# Mutating a minibinder against a Bacteroidaceae antitoxin

The target is an antitoxin from Bacteroidaceae.

Target sequence: MRSISNEQIVDMLRFVERQTVFVLETTADVKTYHDFLTNMSGMVLFNSTCMCLQTIGETIRQVDDLTAGNLFARYPSTPWKQIIGMRNIISHEYLSVDTELVFDITREELAPLLADLRRVLADIDNAT

Starting binder sequence: NEVRRAIAESIADIAAEKRAGRISPLSLLELSLLIGEFAFEADPGDEDDVADIRRYEAILDYFIREYRQ

Backbone model:
């Protein structure tokens, strides 16, 4: 069953947009990755950030599956494969998540992703 | 197997990023998570699995050092 409406895809992408904004806003005052590690509120924020990144990755994977890869193939400069890989961020508590990489993602990768999401959404809106 | 294939693809992607002059922390995180998945499923008595884990970890360490430069 791959007969889905553009409205479902748009709703999922809007959800990813909101999650991306939420992480950018809630981590705006995190100055170094050490801030995630030094007290309870930082550790809670780190867990929230990881959960949001996981949710972003899983939702993007679902959109890619529902569009049979055809939507994201039109935006080859965006690292969709690696973004989808974030869905595995909290798969096993045994595995240590690299806090510094998570911090760098919040600083370097989320604003470009947000811009790319907004471009995809605008293109879908203009094509209707 | 699928995890080994995913690791090889991830390594190739990061190598290409390095040649382009910009290793992505997204790609490093993906590789780290894949190695962890492989290590979790590996047989600690299988010398090939153990050697592969060490090799994958060394490759990741190399790429992290390049990224940190």
């Amino acid at each position: 069953m791959r007969s889905i409406s553009n409205e479902q895809i748009v709703d999922m992408l809007r959800f990813v947009e909101r999650q991306t904004v939420f992480v950018l806003e809630t981590t705006a005052d995190v100055k170094t990755y050490h801030d995630f590690l030094t007290n309870m509120s930082g550790m809670v924020l780190f867990n929230s950030t990881c959960m949001c990144l996981q949710t972003i990755g899983e939702t993007i994977r679902q959109v890619d599956d529902l569009t049979a890869g055809n939507l994201f193939a039109r935006y080859p400069s965006t690292p969709w494969k690696q973004i989808i890989g974030m869905r595995n961020i909290i798969s096993h508590e045994y595995l240590s998540v690299d806090t510094e990489l998570v911090f760098d993602i919040t600083r370097e990768e989320l604003a470009p992703l947000l811009a790319d999401l907004r471009r995809v959404l605008a293109d879908i809106d203009n094509a209707t | 197997n699928e995890v080994r294939r995913a690791i090889a693809e991830s390594i190739a992607d990061i190598a290409a990023e390095k040649r382009a002059g910009r290793i992505s922390p997204l790609s490093l995180l993906e590789l780290s998570l894949l190695i962890g998945e492989f290590a979790f499923e590996a047989d600690p008595g299988d010398e090939d699995d153990v050697a592969d884990i060490r090799r994958y970890e060394a490759i990741l360490d190399y790429f992290i050092r390049e990224y940190r430069q």

All structures here are computed models, and the binding outcomes drawn from them are predictions, not measurements.

## Mutant 1: E9F + E37K

What do E9F in helix 1 and E37K in helix 2 do to the starting binder, our first baseline?

Prediction: E9F + E37K is predicted to impair binding greatly. Binder Glu9 forms a salt bridge with target Lys81, whereas the uncharged Phe9 finds no lasting partner. Lys37 only grazes target Glu93. A bridge appears between binder Arg22 and target Glu108, but apparently does not compensate. The baseline stays.

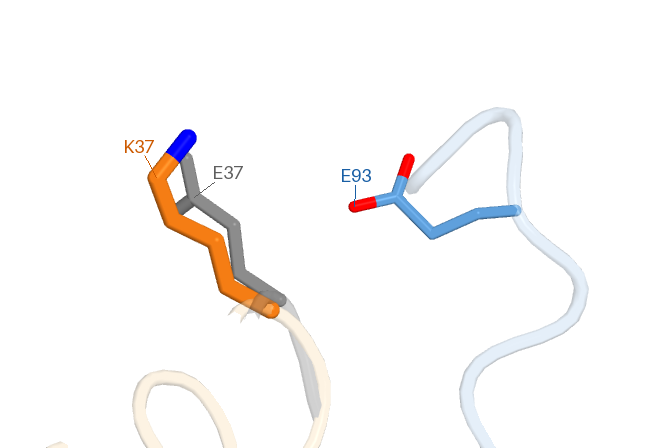
E37K near target Glu93, with the old side chain gray, the new one orange and the target blue. Dashes in these pictures mark polar contacts in a single prediction; the description keeps to bonds found in a majority of the models.

## Mutant 2: P25I + E30W

How does helix 2 respond to P25I + E30W?

Prediction: Predicted affinity is far lower, and the pair is dropped. In the baseline, binder Pro25 sits against target Asp104, Ile105 and Glu109, and binder Glu30 against target Gln82. Both replacements add bulk, but the mutant cannot be placed reliably on the target, so crowding is only a guess.

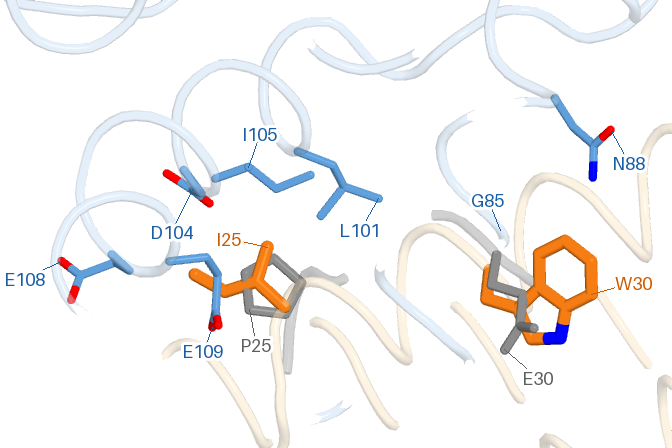
P25I + E30W with target Gly85, Asn88, Asp104, Ile105 and Glu109.

## Mutant 3: L28R + L33V

What follows when L28R + L33V replaces two leucines of helix 2?

Prediction: This mutant is a poorer predicted binder and is set aside. Arg28 keeps the contact with target Leu101 and adds a salt bridge to Asp104. The shorter Val33 touches target Asn88 and His92 but gives up Ile89. Among other changes, binder Leu29 loses target Ile105, and binder Asp13 loses its bridge to target Lys81. These losses may outweigh the new charge pair.

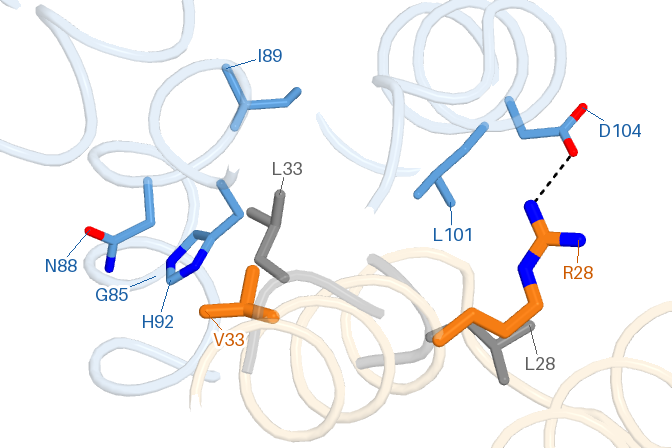
L28R + L33V with target Asn88, Ile89, His92, Leu101 and Asp104.

## Mutant 4: S10Y + E30F

What is the effect of adding aromatic rings to helices 1 and 2 with S10Y + E30F?

Prediction: The pair is predicted to impair binding, so the baseline stands. Ser10 scarcely reaches target Lys81, while Tyr10 lies against Lys81 and Gln82 and hydrogen-bonds to the latter. Phe30 extends its position's contact from target Gln82 to Lys81 and Gly85. These added contacts do not explain the decline.

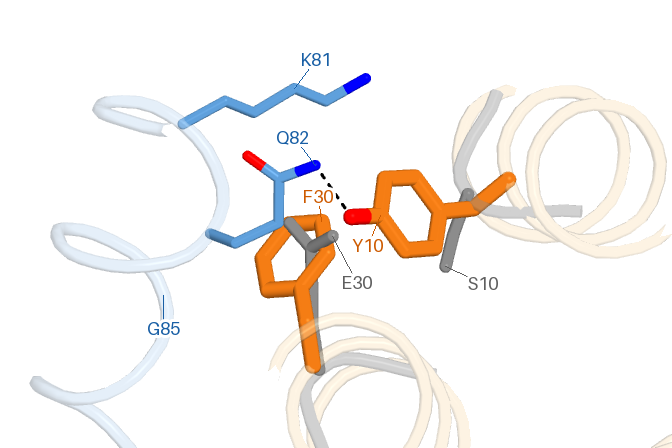
S10Y + E30F with target Lys81, Gln82 and Gly85.

## Mutant 5: L26M + R68I

How does the binder fare with L26M in helix 2 and R68I in helix 3?

Prediction: L26M + R68I makes a much poorer predicted binder and is not kept. Leu26 nestles among target Pro79, Gln82, Met86, Ile105 and Glu109, and Met26 trades Pro79 for Ile83. Ile68 cannot replace the salt bridge from Arg68 to target Glu100, and the binder shifts position. Either the lost charge or the altered hydrophobic fit could be responsible.

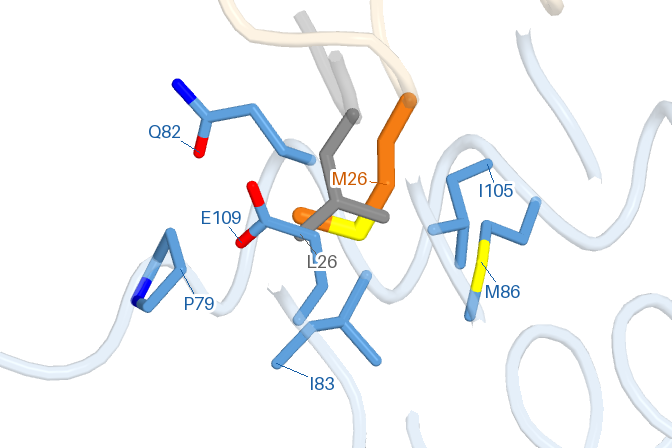
L26M with target Pro79, Gln82, Ile83, Met86, Ile105 and Glu109.

## Mutant 6: L28D + Y67M

What happens with L28D in helix 2 and Y67M in helix 3?

Prediction: With L28D + Y67M, predicted affinity is much lower, and the baseline is unchanged. No dependable model of the complex emerges, leaving only the old contacts as clues. Aspartate puts a charge where binder Leu28 meets the nonpolar target Leu101. Methionine lacks the hydroxyl that suits binder Tyr67 to hydrogen bonding with target Asp104. Both are plausible costs.

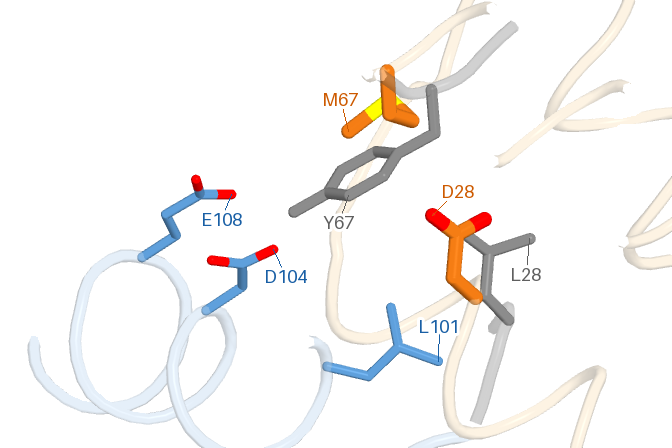
L28D + Y67M laid onto the baseline's pose, with target Leu101, Asp104 and Glu108.

## Mutant 7: E37D + I64L

What comes of E37D in helix 2 together with I64L in helix 3?

Prediction: E37D + I64L is predicted to improve binding and becomes the baseline. Glu37 has no stable partner, but the shorter Asp37 touches and hydrogen-bonds to target His92. Ile64 only brushes target Asp98, whereas Leu64, branching farther from the backbone, rests against target Leu101. The polar contact, the hydrophobic one or both may supply the gain.

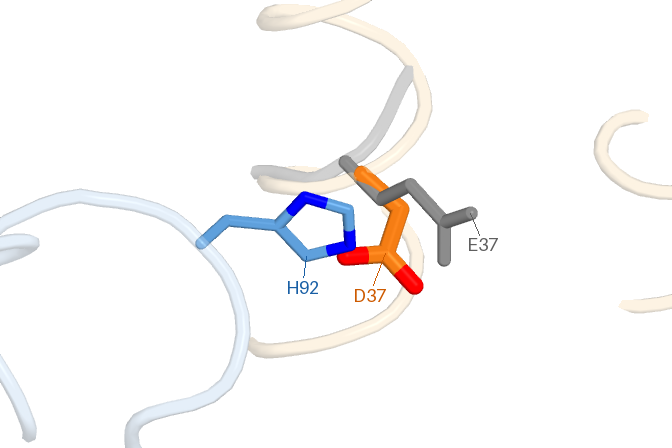
E37D with target His92.

## Mutant 8: L29F + E30Y

How do adjacent aromatic rings in helix 2, L29F + E30Y, affect the complex?

Prediction: Predicted affinity is higher, and both mutations are carried forward. Leu29 contacts target Ile89 and Ile105. Phe29 keeps these and also reaches Val97, Leu101 and Val102, probably filling this hydrophobic patch more completely. Glu30 by now only skims target Lys81 and Gln82, while Tyr30 lies against both and against Gly85, whose lack of a side chain may leave room for a ring.

Phe30 touches the same residues in the unsuccessful S10Y + E30F, so covering that surface does not guarantee a gain.

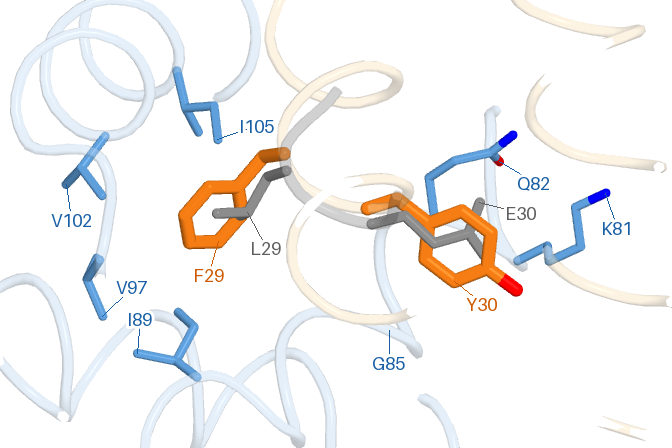
L29F + E30Y with target Lys81, Gln82, Gly85, Ile89, Val97, Val102 and Ile105.

## Mutant 9: V3L + G36A

What do V3L in helix 1 and G36A in helix 2 change?

Prediction: V3L + G36A leaves predicted affinity about the same and is not adopted. Neither position holds a persistent contact with the target, before or after. Alanine generally favors a helix more than glycine does, but no benefit shows in this pairing.

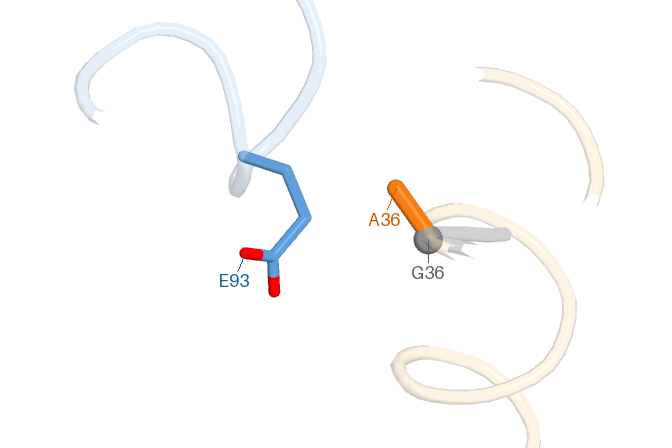
G36A with target Glu93.

## Mutant 10: R22H + R68K

What if R22H + R68K replaces two binder arginines, one in a loop and one in helix 3?

Prediction: Predicted binding is essentially unchanged, and the baseline keeps its arginines. His22 makes a hydrogen bond to target Glu108 in place of a salt bridge. Lys68 stays positive and preserves the bridges to target Asp98 and Glu100. Retaining these partners may explain the tolerance, although binder Asp13 loses its bridge to target Lys81.

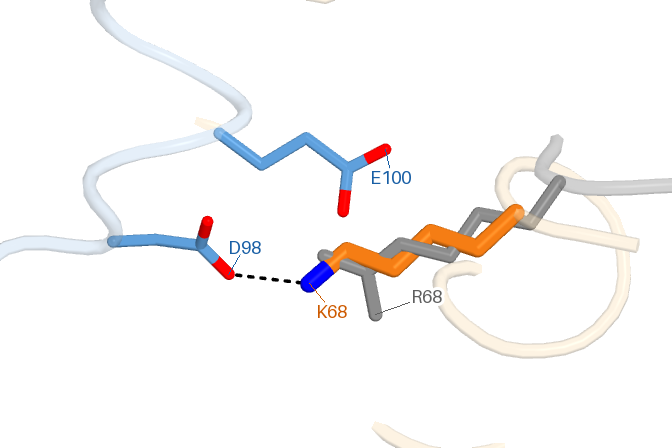
R68K with target Asp98 and Glu100.

## Mutant 11: D37Q + F40S

How does the binder respond to two neutral polar side chains in helix 2, D37Q + F40S?

Prediction: This mutant is a better predicted binder and takes over as the baseline. Beforehand, Asp37 has only a glancing contact with target Asn88, and Phe40 leans on target His92. Neither Gln37 nor Ser40 engages the target consistently, so the contacts do not account for the gain. They do suggest that the ring against His92 is dispensable.

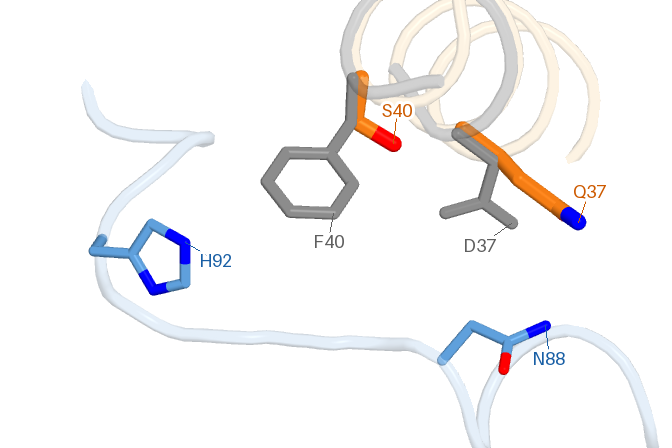
D37Q + F40S with target Asn88 and His92.

## Mutant 12: F29E + Y67L

What results from F29E in helix 2 combined with Y67L in helix 3?

Prediction: F29E + Y67L is predicted to impair binding severely and is discarded. Phe29 spans target Ile89, Asp98, Leu101, Val102 and Ile105, of which Glu29 retains Leu101 and Ile105. Burying a carboxylate against these nonpolar side chains is probably costly. Leu67 also loses the tyrosine's hydrogen bond to target Asp104, so the blame may be shared.

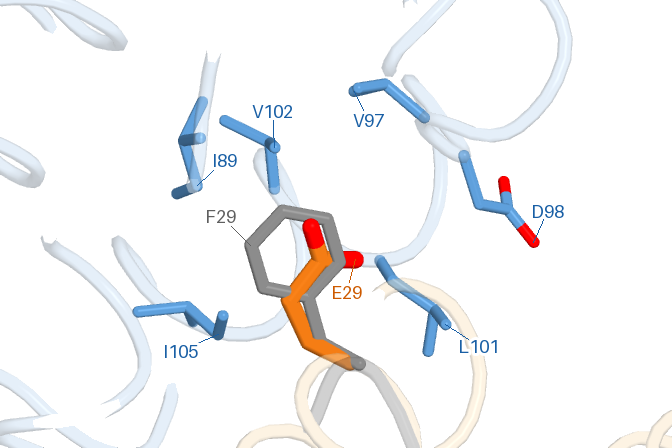
F29E with target Ile89, Val97, Asp98, Leu101, Val102 and Ile105.

## Mutant 13: P25I + L26W

What does extra bulk at the start of helix 2, P25I + L26W, do?

Prediction: Predicted affinity is lower, so the baseline remains. Ile25 keeps the proline's neighbors and adds target Ile105. Trp26 reaches beyond the leucine's contacts to target Leu53, Ile83, Leu110 and Leu113. However, binder Arg22, Phe29 and Tyr30 lose their respective links to target Glu108, Ile89 and Lys81. Accommodating the larger side chains may disturb the surrounding interface.

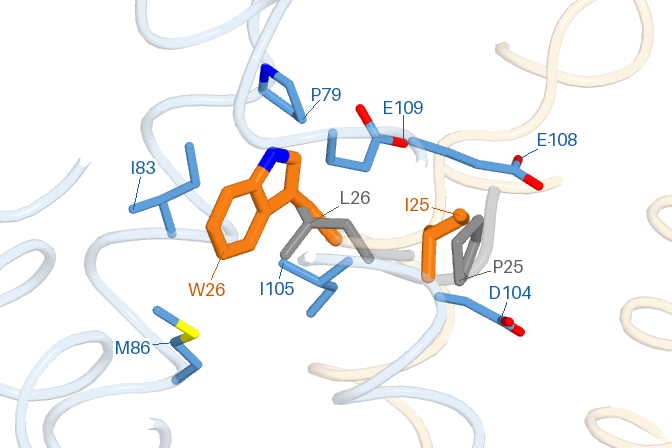
P25I + L26W with target Pro79, Ile83, Met86, Ile105, Glu108 and Glu109.

## Mutant 14: Y30Q + S32F

What happens when Y30Q + S32F removes one ring from helix 2 and adds another?

Prediction: The result is a far poorer predicted binder, which is not carried forward. Gln30 holds target Gln82 but loses the tyrosine's contacts with Lys81 and Gly85. Phe32 meets target Ser96 and Val97 at the expense of the serine's hydrogen bond to Asp98. The backbone hydrogen bond between binder Leu26 and target Glu109 also disappears. The new contacts seem insufficient to repay these losses.

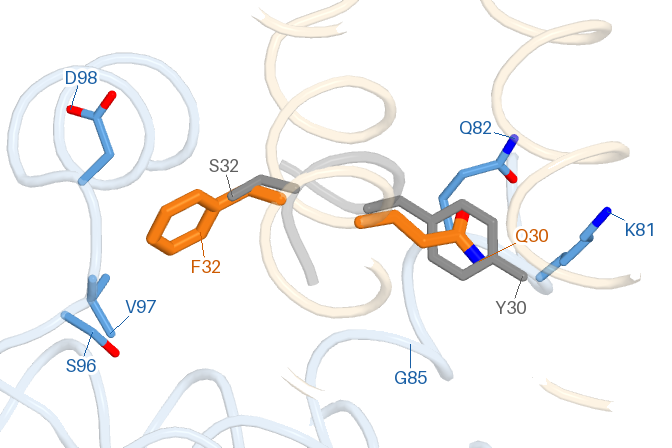
Y30Q + S32F with target Lys81, Gln82, Gly85, Ser96, Val97 and Asp98.

## Mutant 15: P25N + F29Y

How do the polar groups introduced by P25N + F29Y suit helix 2?

Prediction: Predicted affinity falls sharply, and neither mutation is kept. The mutant's placement is too uncertain to read contacts from. Asparagine removes the rigid proline ring beside target Asp104, Glu108 and Glu109, while tyrosine could push a hydroxyl into the largely hydrophobic patch around binder Phe29. Either might spoil the fit.

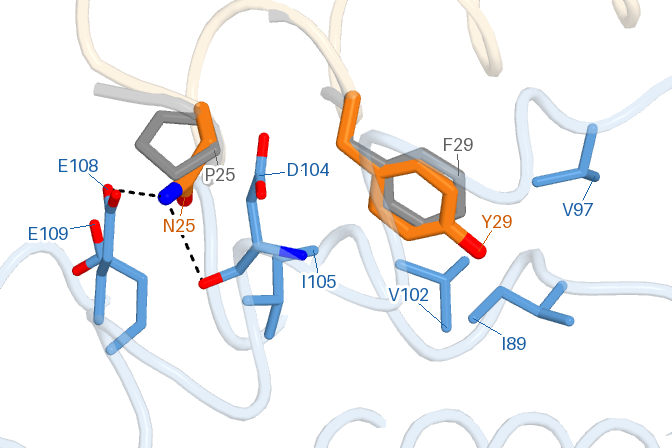
P25N + F29Y with target Ile89, Val97, Val102, Asp104, Ile105, Glu108 and Glu109.

## Mutant 16: E9Q + P25Y

What is the outcome of E9Q in helix 1 with P25Y in helix 2?

Prediction: E9Q + P25Y is predicted to impair binding greatly, leaving the baseline in place. The model settles on no trustworthy arrangement. Binder Glu9 now makes only marginal contact with target Lys81, so suspicion falls more on losing Pro25, which lies against the target and suits the first turn of a helix. Every mutant replacing it so far fares worse, though each carries a second mutation.

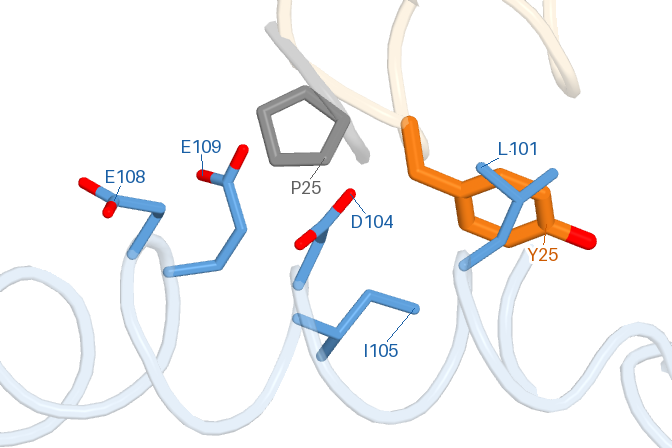
P25Y with target Leu101, Asp104, Ile105, Glu108 and Glu109.

## Mutant 17: S32H + L64W

How does the interface take S32H in helix 2 and L64W in helix 3?

Prediction: S32H + L64W gives a poorer predicted binder and is left behind. His32 loses the serine's hydrogen bond to target Asp98. Trp64 keeps target Leu101 but exchanges the nonpolar Val97 for the charged Asp98. Other contacts rearrange, with binder Phe29 leaving target Leu101 and gaining Met86. The smaller side chains may match this region more closely.

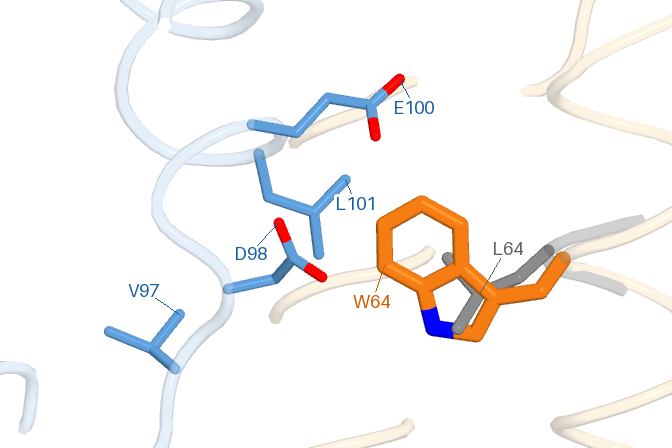
L64W with target Val97, Asp98, Glu100 and Leu101.

## Mutant 18: L26Y + L28R

What does exchanging two leucines of helix 2 through L26Y + L28R bring?

Prediction: Predicted affinity is far lower, and the baseline is retained. With no reliable model of the complex, the cause is uncertain. Tyr26 would bring bulk and a hydroxyl to the pocket by target Met86 and Ile105, and Arg28 a charge beside target Leu101. L28R also appears in the milder setback of L28R + L33V, but is never tested alone.

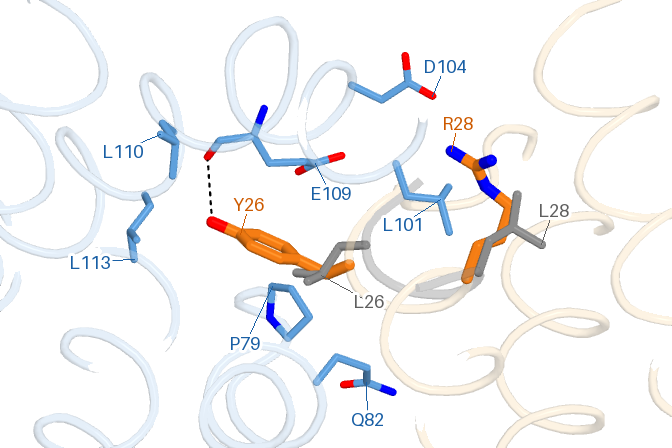
L26Y + L28R with target Pro79, Gln82, Leu101, Asp104, Glu109, Leu110 and Leu113.

## The resulting design: L29F + E30Y + E37Q + F40S + I64L

The best design overall is mutant 11, a far better predicted binder than the start, with a confidently modeled interface. Its position 37 passes through aspartate on the way to glutamine.

Final binder sequence: NEVRRAIAESIADIAAEKRAGRISPLSLFYLSLLIGQFASEADPGDEDDVADIRRYEAILDYFLREYRQ

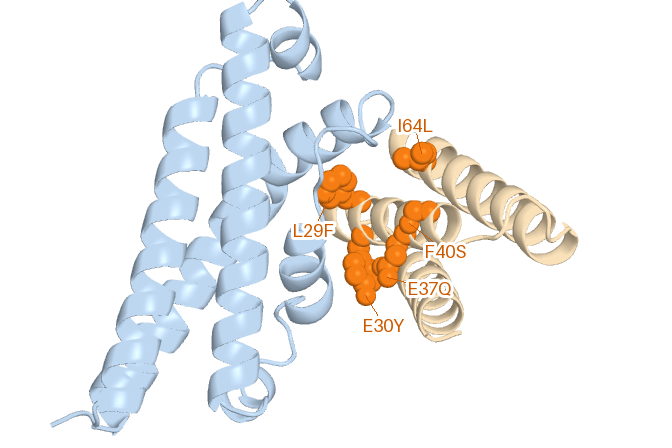
The whole final complex, with the target pale blue, the binder pale orange and side chains that differ from the start as orange spheres.

## What this target wants from a binder

The predictions favor a hydrophobic center on binder helix 2, supported by helix 3. Binder Leu26 fits beside target Met86 and Ile105, and binder Phe29 covers target Ile89, Leu101, Val102 and Ile105. Leucines at binder positions 28 and 64 both meet target Leu101. Alongside these, the favored design has a compact proline at 25 and a tyrosine at 30, the latter lying over target Lys81, Gln82 and Gly85.

Around this center, the models favor polar partners for the target's acidic residues. Binder Ser24, Ser32 and Tyr67 hydrogen-bond to target Glu109, Asp98 and Asp104, respectively. Binder Arg22 and Arg68 pair with target Glu108 and Glu100, with histidine at 22 and lysine at 68 tolerated together. Binder Asp13 supplies the opposite charge for target Lys81, while binder positions 37 and 40 can be neutral, polar and free of contacts.

Because the mutations come in pairs, these preferences are inferences. The predictions argue against replacing Pro25, putting charges at 28 or polar groups at 29, introducing large rings at 26, 32 or 64, and stripping the polar groups from 67 and 68. They favor side chains matched in size and chemistry to their site over those that simply touch more of the target.